Student: The target is the bacterial UPF0235 protein A2078_10635: MNRQKSKTADTCTLSVRIQPRASKNEISVMEDGGLKIRLTAPPVDGAANEALIRFLADTFSVTRSQVEIVSGHTSKNKIVRIEGISNGQVEEMLNRVPGRAKKLSHR

The starting minibinder is: SLSREEKKEIIEEALREGVEHGKDLPMRALKRIGREYMEDLLEEYGEAGDPEIRRELREVLERELERVERRKRAQ

Predicted starting complex, target first:
């Protein structure tokens, strides 16, 4: 019923590194502002890509058709475009996720 | 089967397209993902052990990154 706002002119471009076969789906922000995304899906063919699209759509409250892998379809390093949401909105939503942004600085 | 030159041309085109798709990323992120993407493509096409193709592809990638960086400064 409430899907009218997903068609704004805003778009968001994200640098994403995936880690398949993880114990749970999880998102964190890397040092250069890119995203590291752990996925339970296996690293085969389209399974990881489908899981990534679904996870991002759920995380940012957009439809799956608004999420597109524009580069790196066969790579763990991908560029993703999301229509209907701005980079600023994505940053705000990631900052509101309580306690899950962890640093890896002890390495 | 694809020749070495055909593989190189395919990878060059993929790198140009990838850099263009990532033009709105911070330059540090774009440089990192571009270099990692180049290595992934080299491995996919079985050319990761060829230093000559790697050098040539690196030159293409760096030229494209420089073009994007220059365009951003002109804004």
């Amino acid at each position: 019923m409430n899907r009218q706002k997903s068609k704004t002119a805003d778009t968001c471009t994200l640098s994403v590194r995936i880690q398949p076969r993880a114990s749970k789906n999880e998102i964190s922000v890397m040092e250069d502002g890119g995203l590291k995304i752990r996925l339970t899906a296996p690293p085969v063919d389209g399974a990881a890509n489908e899981a990534l699209i679904r996870f991002l759509a759920d995380t940012f409250s957009v439809t799956r058709s608004q999420v597109e892998i524009v580069s790196g379809h066969t790579s763990k390093n991908k560029i993703v475009r999301i229509e209907g949401i701005s980079n600023g909105q994505v940053e705000e939503m990631l900052n509101r996720v309580p306690g899950r942004a962890k640093k890896l600085s002890h390495r | 089967s694809l020749s070495r030159e055909e593989k190189k041309e395919i990878i060059e085109e993929a790198l140009r397209e990838g850099v263009e798709h990532g033009k709105d990323l911070p330059m540090r992120a774009l440089k990192r993902i571009g270099r990692e993407y180049m290595e992934d493509l080299l491995e996919e096409y079985g050319e990761a052990g060829d230093p000559e193709i790697r050098r040539e592809l690196r030159e293409v990638l760096e030229r494209e990154l420089e073009r994007v960086e220059r365009r951003k400064r002109a804004q």

Where do they meet?

Tutor: The binder's first two helices and their connecting loop cover target strands around T13–R17, M30–G34, V70–S71 and N77–I79, along with loop residues D32 and G72–K76. All structures and binding changes here are computed, not measured.

Student: Does H21Y/G22W improve binding, or is it a liability?

Tutor: In binder helix 1, H21 rests on target V70 and hydrogen-bonds to its backbone, while G22 grazes target I79. The pair is a severe predicted liability, with no reliable pose. The larger rings may not fit.

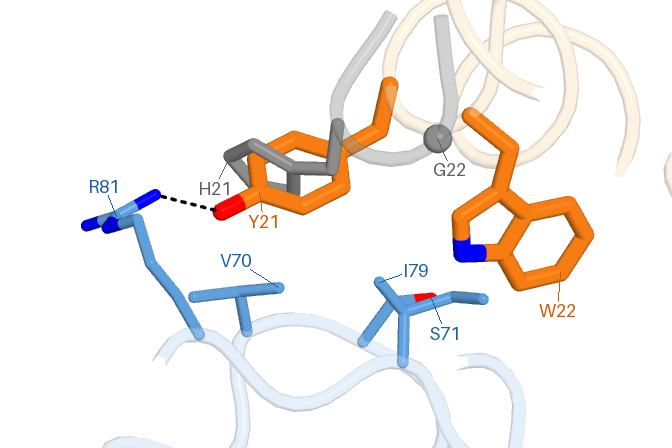
H21Y/G22W near target V70, S71 and I79, with old side chains gray, new ones orange and target residues blue. Here and below, any dashes link polar atoms that lie close in one sampled model; the text counts only contacts that most of the models share.

Student: What is the expected affinity change for L15I/H21L?

Tutor: Binder L15 has no lasting contact, and H21 holds target V70. Expect a decrease. The pose is uncertain, but leucine's side chain cannot hydrogen-bond, which may matter.

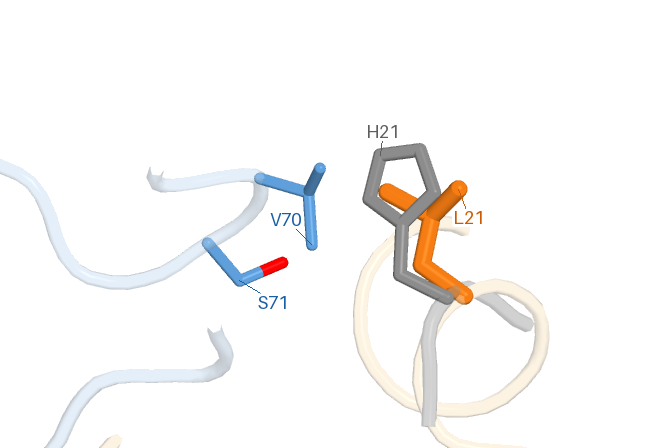
H21L overlaid on the baseline pose, near target V70 and S71.

Student: Can I order E9R/A29V without worrying about losing binding?

Tutor: Binder E9 has no steady partner, while A29, in helix 2, touches target D32. Yes, binding is predicted to improve, making this the baseline. V29 keeps that contact, perhaps filling the space better, and R9 stays unengaged. Neither earns sole credit.

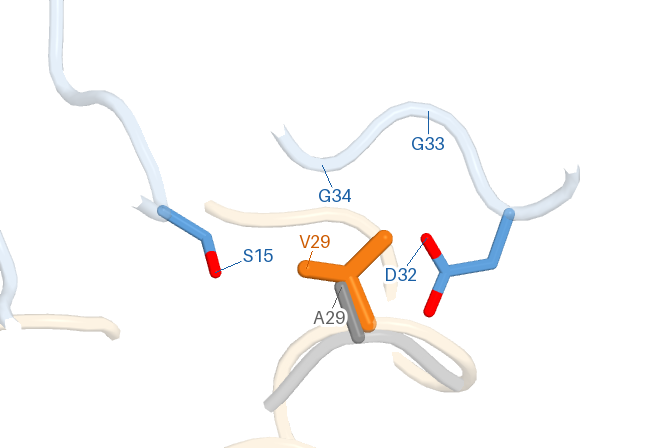
A29V near target S15, D32 and G33.

Student: Does G18D/L25M help or hurt?

Tutor: Binder G18 skims target S71 and I79, and loop residue L25 nestles against target T13, L14, S15 and I79. Predicted binding falls sharply, leaving no convincing pose. Aspartate may crowd the strands, or methionine may fit less snugly.

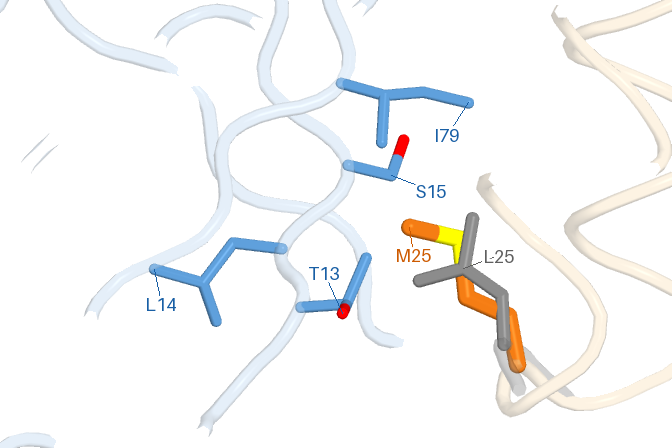
L25M among target T13, L14, S15 and I79.

Student: How should affinity change with H21N?

Tutor: Binder H21 bonds to the backbone of target V70. An increase is predicted, so this becomes the baseline. Asparagine preserves that bond and the packing, and adds a hydrogen bond to target S71, the likely source of the gain.

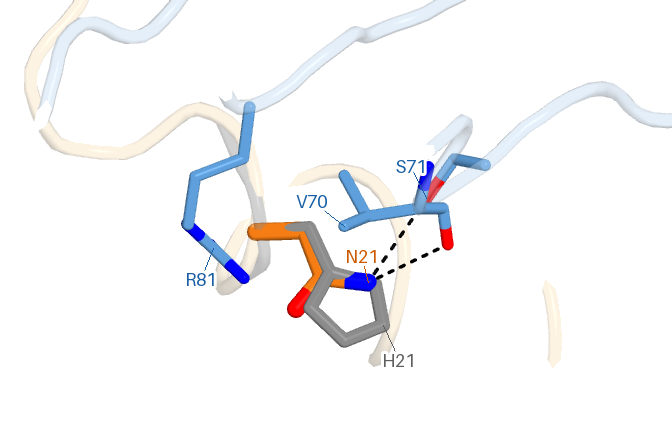
H21N beside target V70 and S71.

Student: Is I33F/V60F safe to order?

Tutor: Binder I33, in helix 2, lies against target S15, N77 and K78; V60, in helix 3, has no stable contact. No, modelled binding drops steeply, without a dependable pose. This mutant cannot tell us which mutation is responsible.

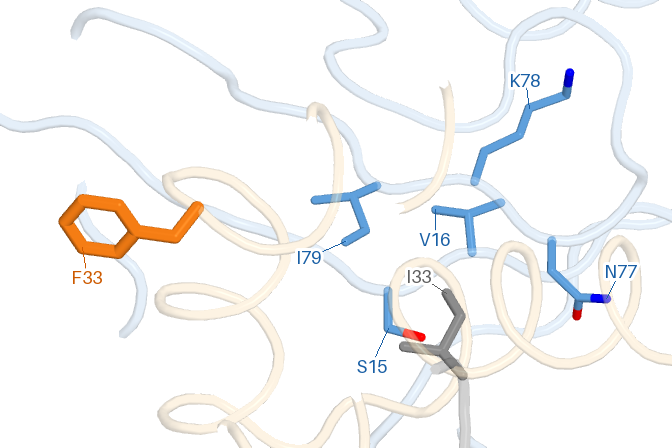
I33F overlaid on the baseline pose, near target S15, N77 and K78.

Student: Is I33F alone an improvement or a liability?

Tutor: It replaces the same isoleucine against those strands, and is a large predicted liability, again with no trustworthy pose. So I33F suffices to harm this baseline, perhaps because the ring fits poorly among its present neighbors.

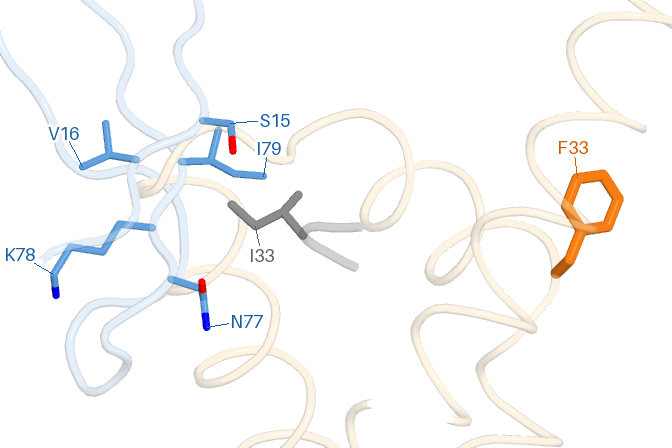
I33F superimposed on the baseline pose, beside target S15, N77 and I79.

Student: What change is expected for L25F/R32H/Y37L/E44W?

Tutor: Binder L25 covers the strands around target L14. Along helix 2, R32 touches target M30 and salt-bridges target D32, Y37 rests on target G72 and S75, and E44 hydrogen-bonds to target T74. Expect a large decrease in affinity. No clear pose emerges, plausibly because four contact points change together.

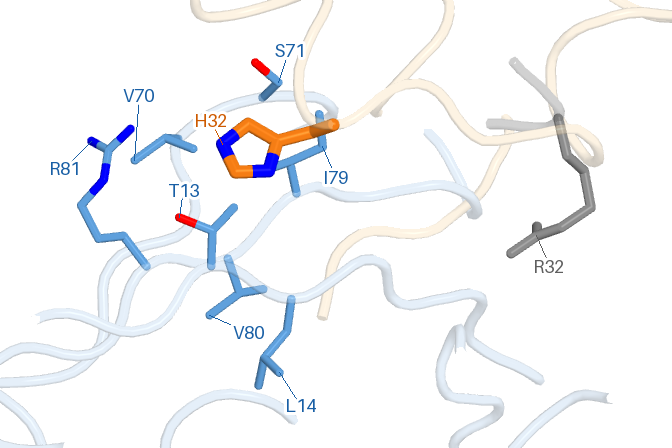
R32H overlaid on the baseline pose, with target T13, L14, V70 and I79 among the residues drawn.

Student: Can I order L15I/G22A without losing binding?

Tutor: Binder L15 has no steady partner, and G22 just brushes target I79. No, predicted binding drops greatly. A22 now presses on I79, while binder E36 and D40 lose packing against target N77 and S75, respectively. Even a methyl group may shift the binder, though L15I could contribute.

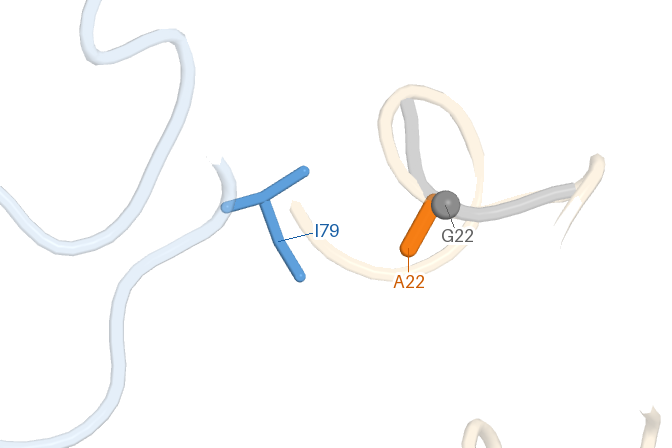
G22A beside target I79.

Student: Does Y37Q/D40E strengthen binding or weaken it?

Tutor: Binder Y37 covers target G72 and S75, and D40 hydrogen-bonds to target S75 and N77. Computed binding is much weaker, and the placement is unresolved. Losing the ring or lengthening the acid may spoil the fit to this loop.

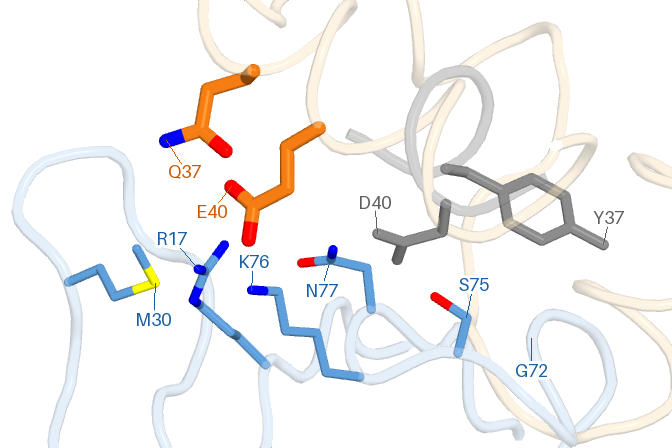
Y37Q/D40E overlaid on the baseline pose, near target G72, S75 and N77.

Student: What should E36H do to affinity?

Tutor: Binder E36, in helix 2, salt-bridges target R17 and touches target N77. A large decrease is predicted, with no credible pose. Histidine probably gives up the charge pairing without anything to compensate.

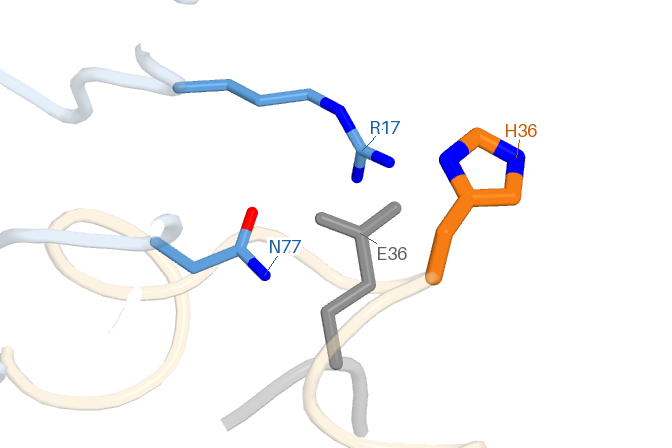
E36H overlaid on the baseline pose, near target R17 and N77.

Student: Can I safely order A14K?

Tutor: Binder A14, in helix 1, makes no sustained contact. Yes, predicted binding improves greatly, and A14K joins the baseline. The lysine finds no steady partner either, so contacts don't explain the gain.

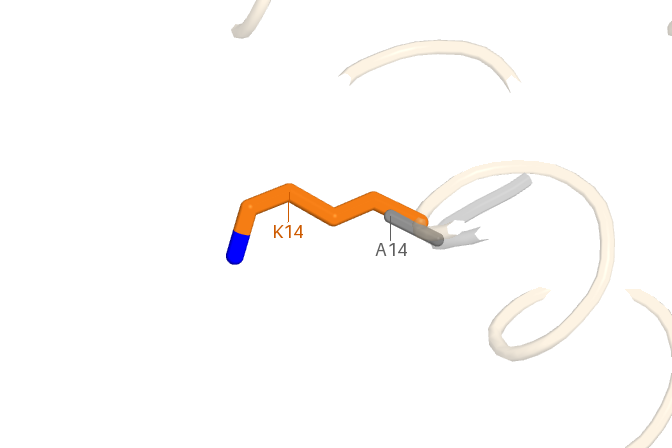
A14K, with no target residue close enough to draw.

Student: Does the reversal N21H help or hurt?

Tutor: Binder N21 hydrogen-bonds to target S71 and the V70 backbone. The reversal hurts predicted binding. Histidine keeps V70 but loses the S71 bond, and binder D40 loses its bond to the target N77 backbone. Those losses likely explain the decline.

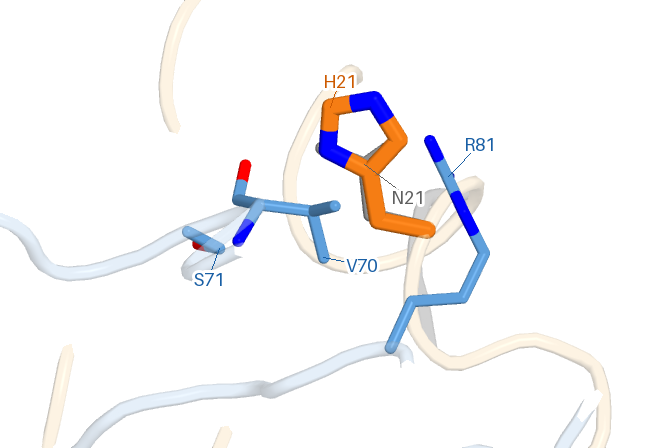
N21H beside target V70 and S71.

Student: What is the expected affinity change for E36R/E44D?

Tutor: Binder E36 pairs with target R17, and E44 bonds to target T74. Expect a large decrease. R36 pairs with target D32 instead, and the shorter D44 hardly reaches T74. Binder V29 and R32 also lose contacts, so arginine may disturb its neighbors, though either mutation could be costly.

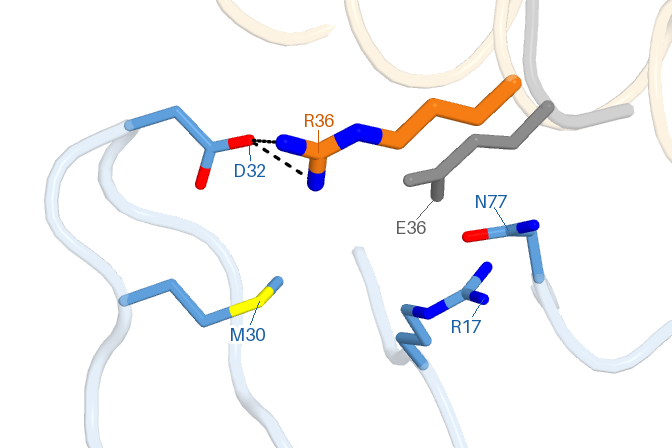
E36R near target R17, D32 and N77.

Student: With K14 in place, can I order I33F without worry?

Tutor: Binder I33 now sits against target S15 and N77. No, predicted binding falls heavily, with no settled pose. K14 evidently does not rescue the ring.

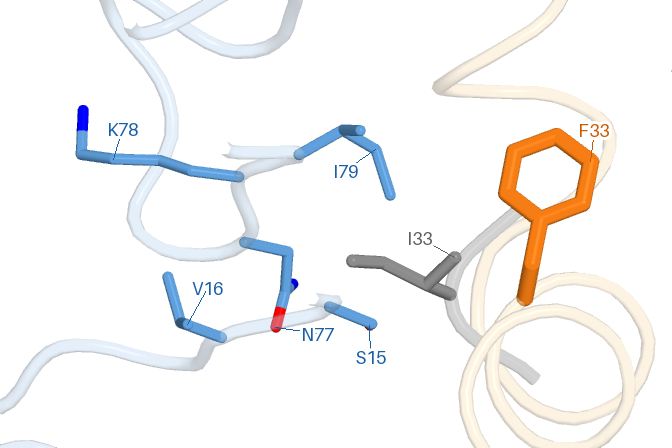
I33F near target S15, N77 and I79.

Student: Does N21H/I33F/E36W/E47V improve binding, or is it a liability?

Tutor: Binder N21 bonds to target V70 and S71, I33 touches target S15 and N77, E36 contacts target R17 and N77, and loop residue E47 has no stable partner. It improves predicted binding and becomes the baseline.

H21 keeps both hydrogen bonds this time, and F33 lies across target N77, K78 and I79. W36 touches target N77 without the salt bridge, V47 stays unengaged, and binder D40 gains a bond to the target K76 backbone. Since N21H and I33F each fare poorly alone, context seems decisive. W36, about one helical turn from F33, might help seat it, but no mutant isolates that effect.

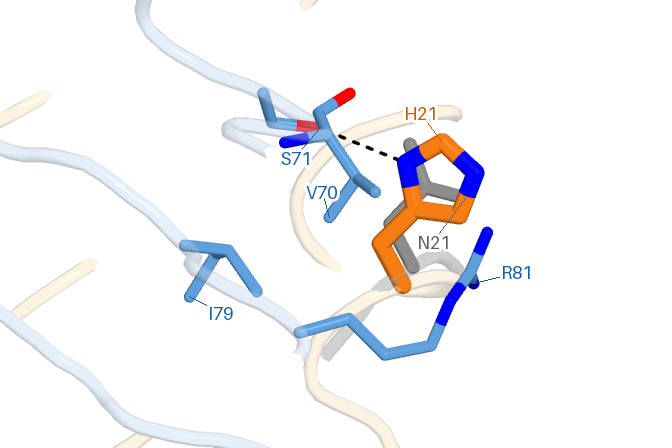
N21H near target V70, S71 and I79.

Student: How should E17M/F33M change affinity?

Tutor: Binder E17, in helix 1, grazes target V70 and S71, while F33 spans target N77 to I79. A decrease is predicted. M17 only brushes S71, and M33 retains just I79, suggesting that methionine covers this strand less well than the ring. E17M may also contribute.

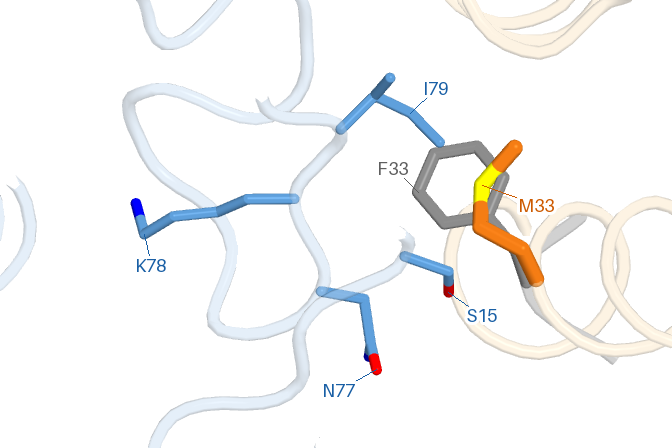
F33M near target N77, K78 and I79.

Student: Can I order H21S/G22A/W36E/Y37L and keep binding?

Tutor: Binder H21 bonds to target V70 and S71, G22 skims target I79, W36 touches target N77, and Y37 covers target G72 and S75. No, expect much weaker binding. A22 presses on I79 and E36 regains the salt bridge to target R17, but S21 and L37 make only glancing contacts, and binder L25 loses target L14. Those losses probably outweigh the restored bridge.

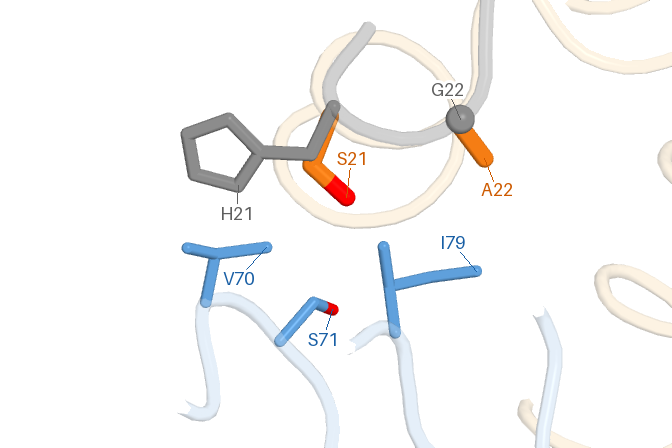
H21S/G22A near target V70, S71 and I79.

Student: Which design ranks highest overall?

Tutor: The one carrying E9R/A14K/A29V/I33F/E36W/E47V, with histidine at 21 as in the start. Its predicted binding is far better than the starting design's, and its interface is modelled with confidence.

Its sequence is: SLSREEKKRIIEEKLREGVEHGKDLPMRVLKRFGRWYMEDLLEEYGVAGDPEIRRELREVLERELERVERRKRAQ

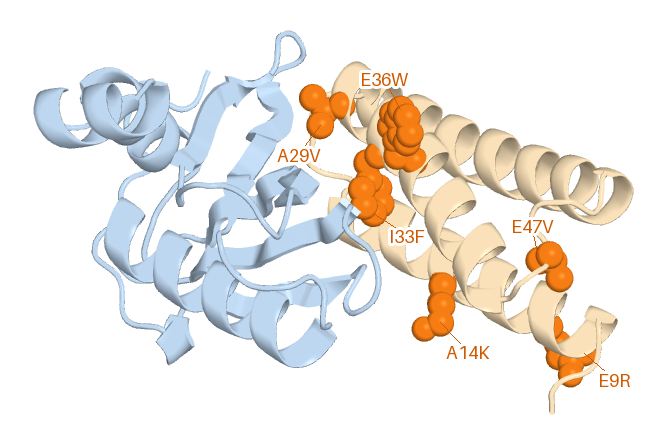
The whole final complex, with the target pale blue, the binder pale orange and side chains that differ from the start as orange spheres.

Student: What does this target want from a binder?

Tutor: The predictions favor a polar side chain at binder position 21 that hydrogen-bonds to both target S71 and the V70 backbone: asparagine or histidine, depending on context. They favor hydrophobic cover for the strands, from L25 and from isoleucine or phenylalanine at 33, although phenylalanine succeeds only in the combination with H21, W36 and V47.

Along helix 2, the best design places V29 and positively charged R32 at target D32, and W36 on target N77. It holds the target's G72–K76 loop with aromatic Y37 and the hydrogen-bonding acids D40 and E44. Binder K14 is favored too, for no evident structural reason.

The predictions discourage enlarging binder G18 or G22, replacing L25 or Y37, and changing the lengths of those acids, though that evidence comes from combined mutations. They also disfavor histidine at 36 and, less certainly, arginine. Positions 21, 33 and 36 are best judged together.